# Changing a minibinder against a Lactococcus Spx/MgsR protein

Our target is an Spx/MgsR family RNA polymerase-binding regulatory protein from Lactococcus.

Target sequence: MSDEVIKVYYSVGRKSATVRKLEKWFQMHQMEYQLLTFGSLTQKELLNILYLTDQGFSDIIRSKIKNPSLNKLLNQAIDKYTVPEMLDFLLEHHYLLKSPIAIKDHKLQIGYNEEELRQFIHRERRIVEQRYHFSQ

Starting binder: MSEYAEYLEAQIERLLEQDSDEESPVYFPYKDELGNERVFVVIISPKELRKLIKKAESEDHDSEEEMFERLFELFSEYQEEQVEDDDD

Computed backbone of the complex, before any changes:
């Protein structure tokens, strides 16, 4: 199985400033990535993302929802659904997912954080960077 | 016209005939990468729905496929406005 490029999933309706910052970071570090919309997510991929989170669904669901009907629908789903049902619900309402989500192998980044993004740098490359900083 | 476009149009007609301006779901069908039929759901009022339909209709489209894709974009943008970004 070949190693895949970093997949960056983002919200269909808007390519945010955060998505652009993430792209710039990957480009600056000469990393390949593929932009994909949440419309291309499968249940298997979303389950894999969920598995990689620290706190489960709360890590990937947007914390602020302006629309009262959506907020009520989400709260009912959280209260009622099994994991598979919740995955299907989020695939139908993928605008409820935090954006962007970057994933490769067992590495996951939600949103933009320079310190956390270092996880995508190859282990050998990170070791060289540490030695360079100490010798300067 | 594709079955998906006909399904969407029928939903829109039923929603726009209602006397209520309560928000209701509109179901956008698509197939995922595994070939499974999925829906994308937009919660929208008839008033806002009319705005999006009117905007799409006011634009030139070369095909029904382009019209359907444009509606998908408009609905997606609308629904994104109903949520907020968590991080910058």
């Amino acid at each position: 199985m070949s190693d895949e490029v970093i997949k960056v999933y983002y919200s269909v309706g808007r390519k945010s400033a955060t998505v652009r910052k993430l792209e710039k970071w990957f480009q600056m570090h000469q990393m390949e990535y593929q932009l994909l919309t949440f419309g291309s997510l499968t249940q298997k991929e979303l389950l894999n993302i969920l598995y990689l989170t620290d706190q489960g669904f709360s890590d990937i669901i947007r914390s602020k929802i302006k629309n009262p009907s959506l907020n009520k629908l989400l709260n009912q789903a959280i209260d009622k659904y099994t994991v598979p049902e919740m995955l299907d619900f989020l695939l139908e309402h993928h605008y409820l997912l935090k954006s962007p989500i970057a994933i490769k192998d067992h590495k996951l980044q939600i949103g933009y954080n320079e310190e956390e993004l270092r996880q995508f740098i190859h282990r050998e490359r990170r070791i060289v960077e540490q030695r360079y900083h100490f010798s300067q | 016209m594709s079955e998906y476009a006909e399904y969407l149009e029928a939903q829109i007609e039923r929603l726009l005939e209602q006397d209520s301006d309560e928000e209701s779901p509109v179901y956008f069908p698509y197939k995922d990468e595994l070939g499974n039929e999925r829906v994308f759901v937009v919660i929208i009022s008839p008033k806002e729905l009319r705005k999006l339909i009117k905007k799409a209709e006011s634009e030139d489209h070369d095909s029904e496929e382009e019209m359907f894709e444009r509606l998908f974009e408009l609905f997606s943008e609308y629904q994104e406005e109903q949520v907020e970004d968590d991080d910058d």

All the structures and binding outcomes we discuss are computed predictions, not experimental measurements.

## p.Val83Gln

We begin in the binder's tail, where Val83 rests against the target's Arg62 and Ile65. Substituting glutamine is expected to hurt. The mutant cannot be placed reliably, perhaps because a longer, polar side chain suits this nonpolar contact poorly.

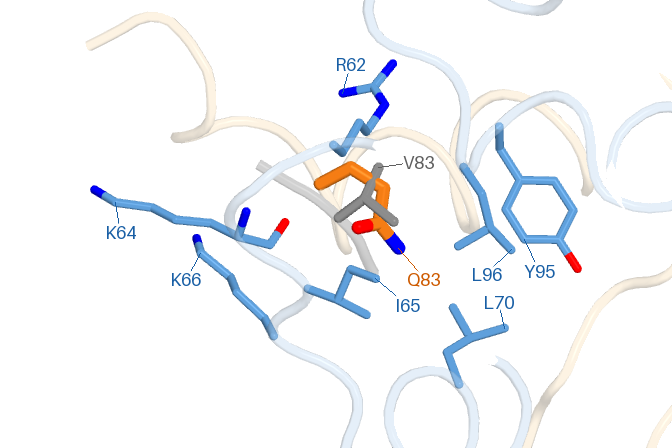
Here is p.Val83Gln near target Arg62 and Ile65, with the old side chain gray, the new one orange and target residues blue. Here and below, any dashes link polar atoms that lie close in one sampled model; a bond that most other predictions lack is treated as absent in the text.

## p.Phe72Met

Next, Phe72 in the binder's third helix, which leans on target Val12, becomes methionine. We expect little difference. Methionine makes no lasting contact, and binder Asp85 loses its salt bridge to target Arg14, yet the ring seems dispensable. We keep the parent sequence, our best design so far.

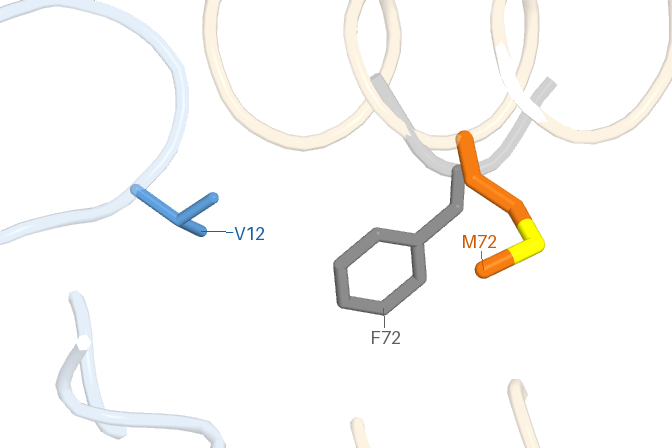
This is p.Phe72Met beside target Val12.

## p.Glu80Asp, p.Asp86Gly and p.Asp87Glu

Binder Glu80, in the third helix, hydrogen-bonds to target Ser11 and pairs with Arg62. In the tail, Asp86 touches target Ser63 and Lys98, while Asp87 grazes target Thr18. Changing all three is expected to hurt, and leaves no trustworthy model. A shorter acid at 80 may miss its partners, but we cannot separate the changes.

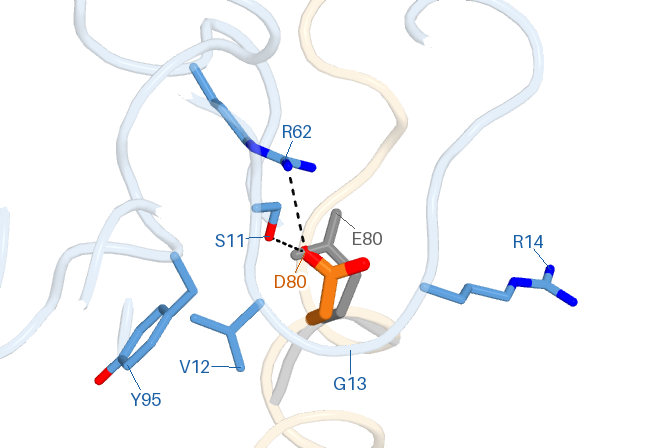
We see p.Glu80Asp with target Ser11, Arg14 and Arg62.

## p.Asp86Glu and p.Asp88Glu

Now two tail acids grow longer: Asp86, which meets the target's Ser63 backbone and Lys98, and Asp88, which skims target Thr18, Lys21 and Tyr112. This is expected to be neutral and is not retained. Binder Glu86 loses its hold, and Glu88 brushes target Ser63 and Lys98. The tail's tip seems forgiving when its charge is preserved.

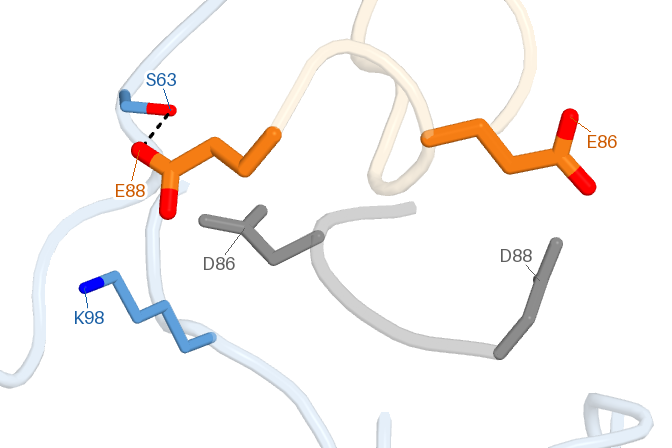
For p.Asp86Glu and p.Asp88Glu, the old binder is overlaid on the new pose near target Ser63 and Lys98.

## p.Glu33Tyr and p.Val83Asp

This mutant replaces binder loop residue Glu33, in faint contact with target Ser40, and Val83, which lies against target Arg62 and Ile65. The pair is expected to hurt, with no dependable binding arrangement. As with glutamine, polarity at 83 may be responsible, although the tyrosine could contribute.

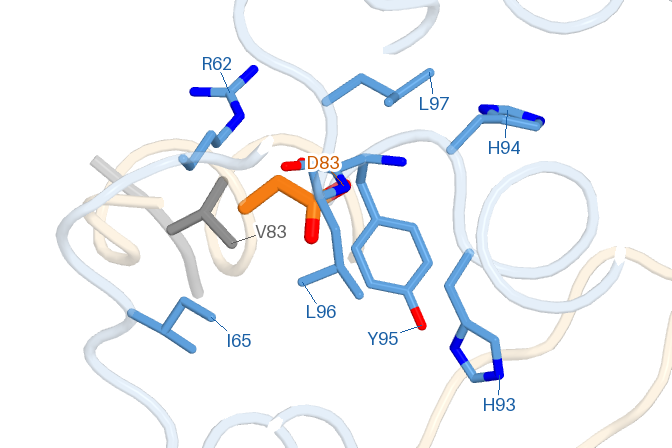
Here p.Val83Asp is overlaid on the earlier pose near target Arg62 and Ile65.

## p.Glu73Leu

Glu73, in the binder's third helix, has no regular partner on the target. Leucine here is expected to help, giving us a new parent sequence. It only brushes target Val12, but binder Glu33, Glu80 and Asp87 gain contacts with target Ser40, Gly13 and Thr18, respectively. Removing a charge beside a nonpolar residue may let the helix settle.

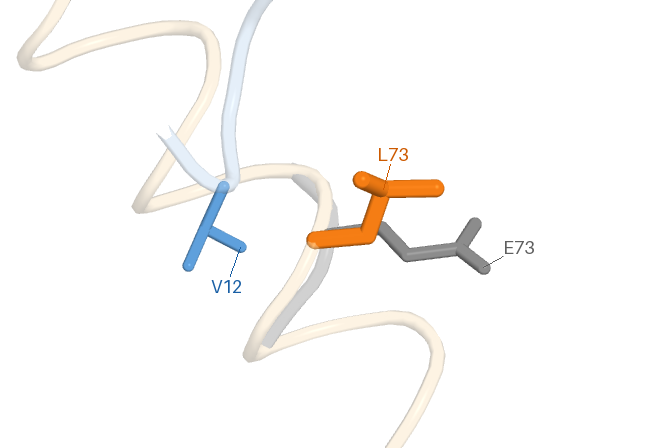
This is p.Glu73Leu next to target Val12.

## p.Gln79Met

Further along that helix, Gln79 lies against target Tyr95 and hydrogen-bonds to it. What about methionine? It is expected to help greatly, and we carry it forward.

The hydrogen bond goes, but the packing stays. Binder Glu80 and Asp85 gain contacts with target Arg14, while binder Ser76 and Asp87 let go of target Val12 and Thr18. A flexible, nonpolar chain probably suits the tyrosine ring better than an amide does.

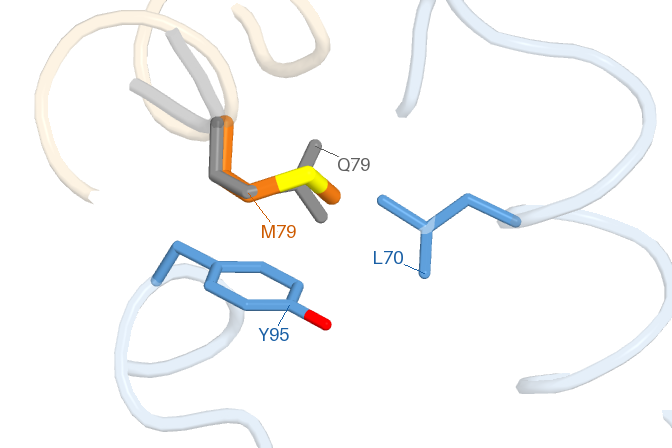
We see p.Gln79Met with target Leu70 and Tyr95.

## p.Glu23Thr, p.Met79Phe and p.Gln82Ser

Three binder residues change together. Loop residue Glu23 hydrogen-bonds to target Asn67 and Ser69, Met79 rests on target Tyr95, and Gln82, ending the third helix, engages target Lys66 and Asn67. We expect this mutant to hurt badly. Its position on the target is uncertain. Shortened side chains may miss Asn67, or the rigid ring may crowd Tyr95.

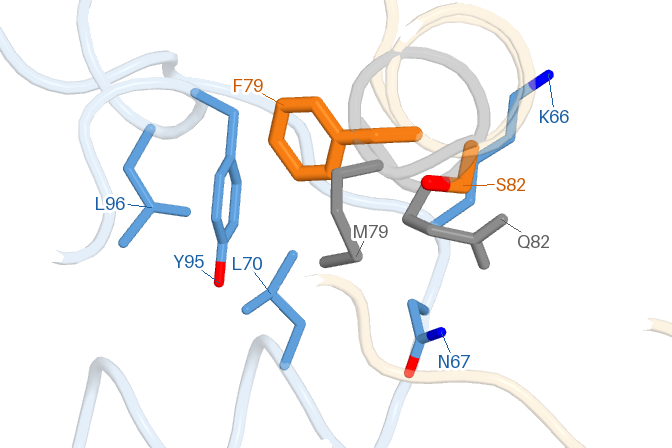
Here are p.Gln82Ser and p.Met79Phe near target Lys66, Asn67 and Tyr95.

## p.Tyr27Arg and p.Asp32Asn

Turn to the binder's first strand, where neither Tyr27 nor Asp32 consistently touches the target. Their replacements are expected to help, and both enter the parent sequence.

Binder Arg27 forms a salt bridge with target Glu92, and Asn32 hydrogen-bonds to the target's Gly39 backbone. Binder Glu33 gains bonds to target Thr37, though Asp85 and Asp86 lose target Arg62. Either new residue could account for the gain.

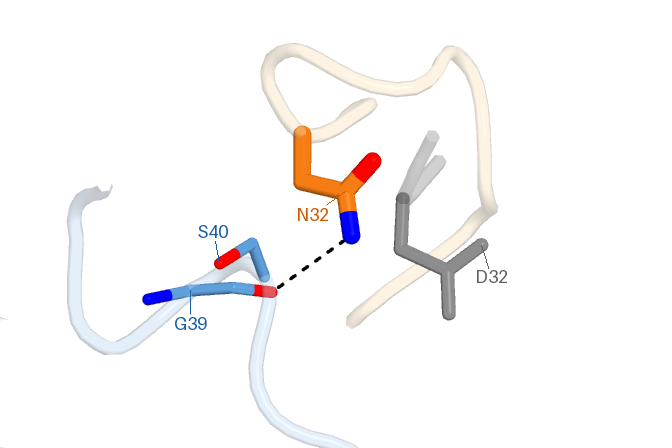
For p.Asp32Asn, the old binder is overlaid on the new pose near target Gly39 and Ser40.

## p.Glu33Asp and p.Phe40Leu

Binder Glu33 now bonds to target Thr37, while Phe40, in the second strand, sits against target His94 and Tyr95. Shrinking both is expected to make little difference, so the parent sequence stands. Aspartate keeps Thr37 and adds target Ser40, and leucine preserves the packing. Binder position 40 apparently needs no ring.

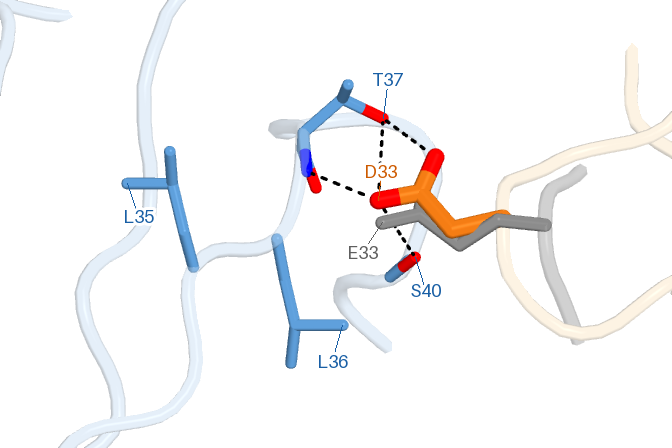
This is p.Glu33Asp beside target Thr37 and Ser40.

## p.Phe40Leu, p.Val41Ala and p.Ala56Leu

Binder Phe40 contacts target His94 and Tyr95. Its neighbor Val41 touches target His93 and bonds through its backbone to Glu92 and Tyr95. Ala56, in the binder's second helix, has no target partner. Together, these changes are expected to help, and we keep all three.

Leu40 and Ala41 preserve those contacts, with Ala41 also packing against target Glu92, while Leu56 stays uninvolved. Binder Ile43 gains target Ser69, and Met79 gains target Leu70. Smaller side chains may let the strand sit closer, but no change is isolated.

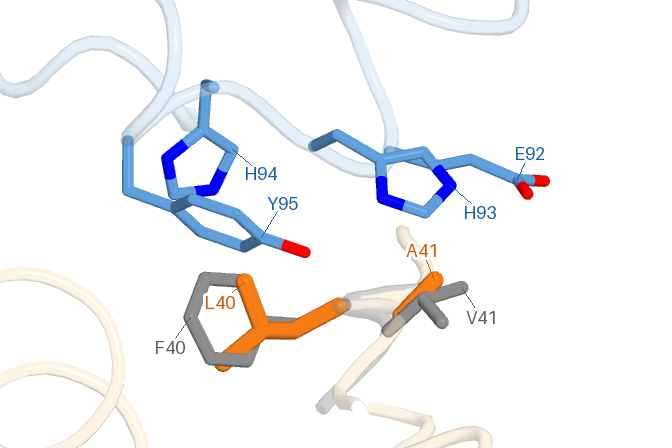
We see p.Val41Ala and p.Phe40Leu against target Glu92 through Tyr95.

## p.Glu84Asp

Back in the tail, Glu84 pairs its backbone with target Lys64 and lies against Lys64 and Lys66. With aspartate we expect no real shift, and we leave it aside. Those contacts survive, though binder Glu80 and Asp86 lose some of theirs. A backbone bond plausibly tolerates either acid.

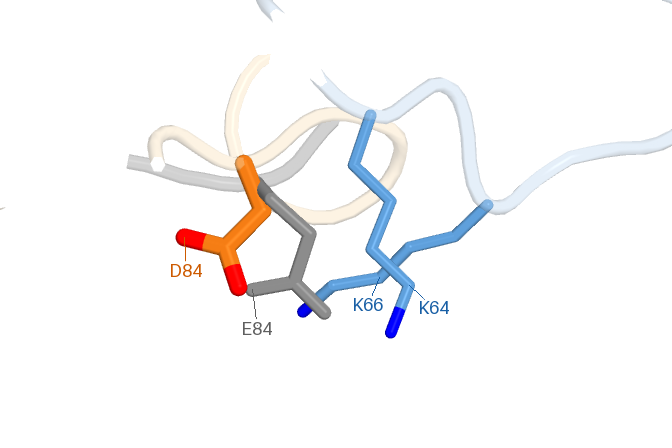
Here is p.Glu84Asp with target Lys64 and Lys66.

## p.Phe72His

We revisit binder Phe72, still against target Val12. Histidine is expected neither to help nor to hurt, so phenylalanine stays. The new ring only grazes Val12, again suggesting that this contact matters little.

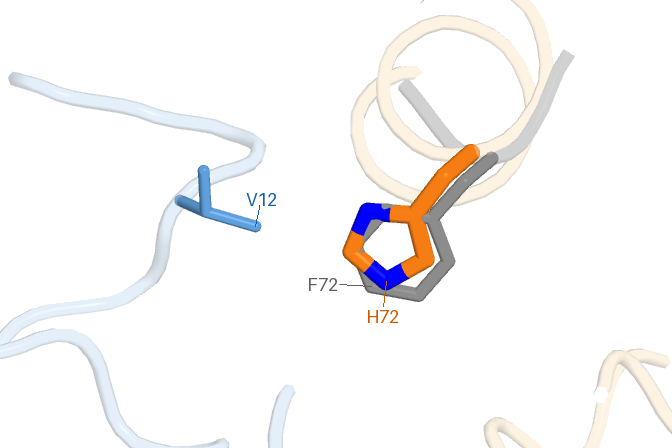
This is p.Phe72His near target Val12.

## p.Arg27Lys and p.Tyr30Leu

In the binder's first strand, Arg27 pairs with target Glu92, and Tyr30 hydrogen-bonds to target His94. Changing both is expected to hurt. Lysine keeps the salt bridge, but leucine loses His94, and binder Glu33 and Arg38 also shed contacts. The missing tyrosine is a likely cause, though lysine may share the blame.

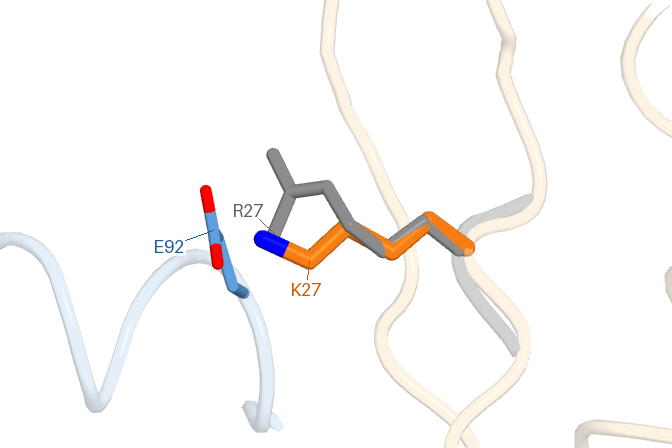
We see p.Arg27Lys facing target Glu92.

## p.Arg27Asn, p.Ile43Phe and p.Glu77Ser

Binder Arg27 meets target Glu92, Ile43 in the second strand nestles against target Ser69, Leu70 and Leu73, and Glu77 in the third helix touches target Gly13. This combination is expected to hurt. Serine bonds to the Gly13 backbone, but asparagine loses the salt bridge, and phenylalanine only skims Ser69 and Leu70. Lost charge pairing and poorer packing could both matter.

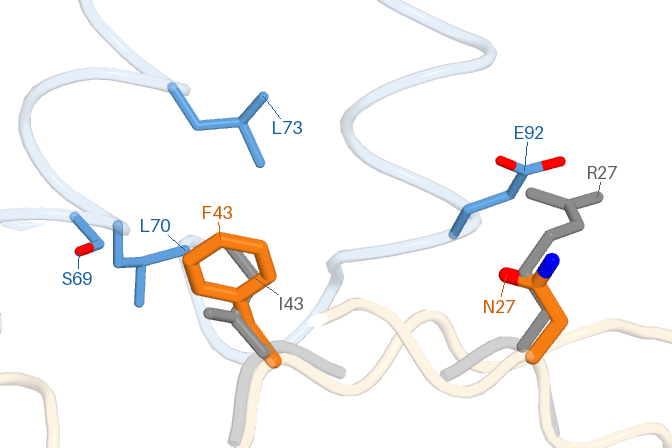
Here are p.Ile43Phe and p.Arg27Asn near target Ser69, Leu70, Leu73 and Glu92.

## p.Ile43Leu and p.Met67Arg

Binder Ile43, against target Ser69, Leu70 and Leu73, changes alongside Met67, a third-helix residue without a target partner. The expected effect is negligible, and we keep neither. Leucine retains Ser69 and Leu70, while arginine finds no partner. A similarly sized aliphatic side chain seems adequate at 43.

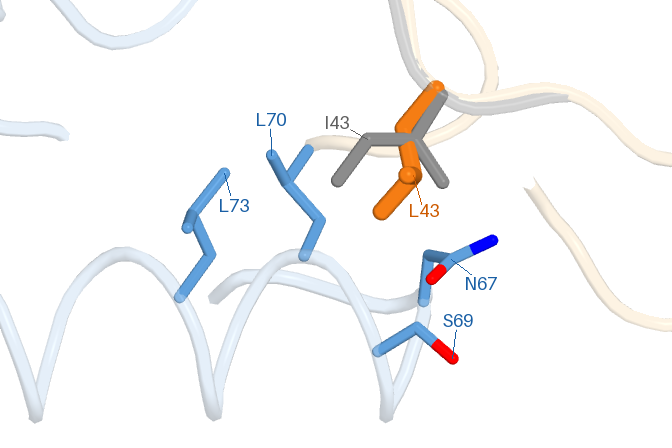
This is p.Ile43Leu beside target Ser69, Leu70 and Leu73.

## The design and its target

Our best design carries p.Tyr27Arg, p.Asp32Asn, p.Phe40Leu, p.Val41Ala, p.Ala56Leu, p.Glu73Leu and p.Gln79Met. It is predicted to bind far better than the starting binder, with a confidently modelled interface.

Final binder: MSEYAEYLEAQIERLLEQDSDEESPVRFPYKNELGNERVLAVIISPKELRKLIKKLESEDHDSEEEMFERLFLLFSEYMEEQVEDDDD

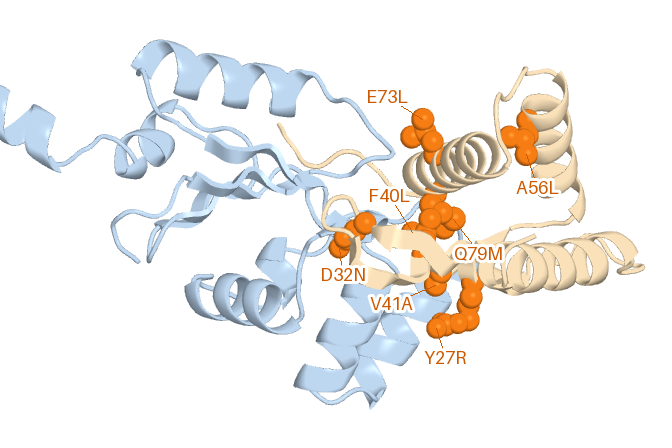
The final complex shows the target in pale blue, the binder in pale orange and the changed side chains as orange spheres.

So what does this target want? The predictions favor nonpolar binder residues: methionine at 79 against target Tyr95 and Leu70, leucine at 73 near target Val12, valine at 83 against target Ile65, and isoleucine or leucine at 43. Binder Leu40 and Ala41 fit along target Glu92 through Tyr95, where backbone bonds hold the strand.

Around these, the predictions favor binder Arg27 facing target Glu92, Tyr30 reaching target His94, Asn32 at target Gly39, and Glu23 and Gln82 bonding to target Asn67. Binder Glu80 and the acidic tail complement target Arg14, Arg62 and Lys64. Most of these preferences rest on grouped changes.

The predictions argue against polar residues at binder position 83 and, less certainly, against aromatic rings at 43 or 79, shorter side chains at 23, 80 or 82, and giving up Arg27 or Tyr30.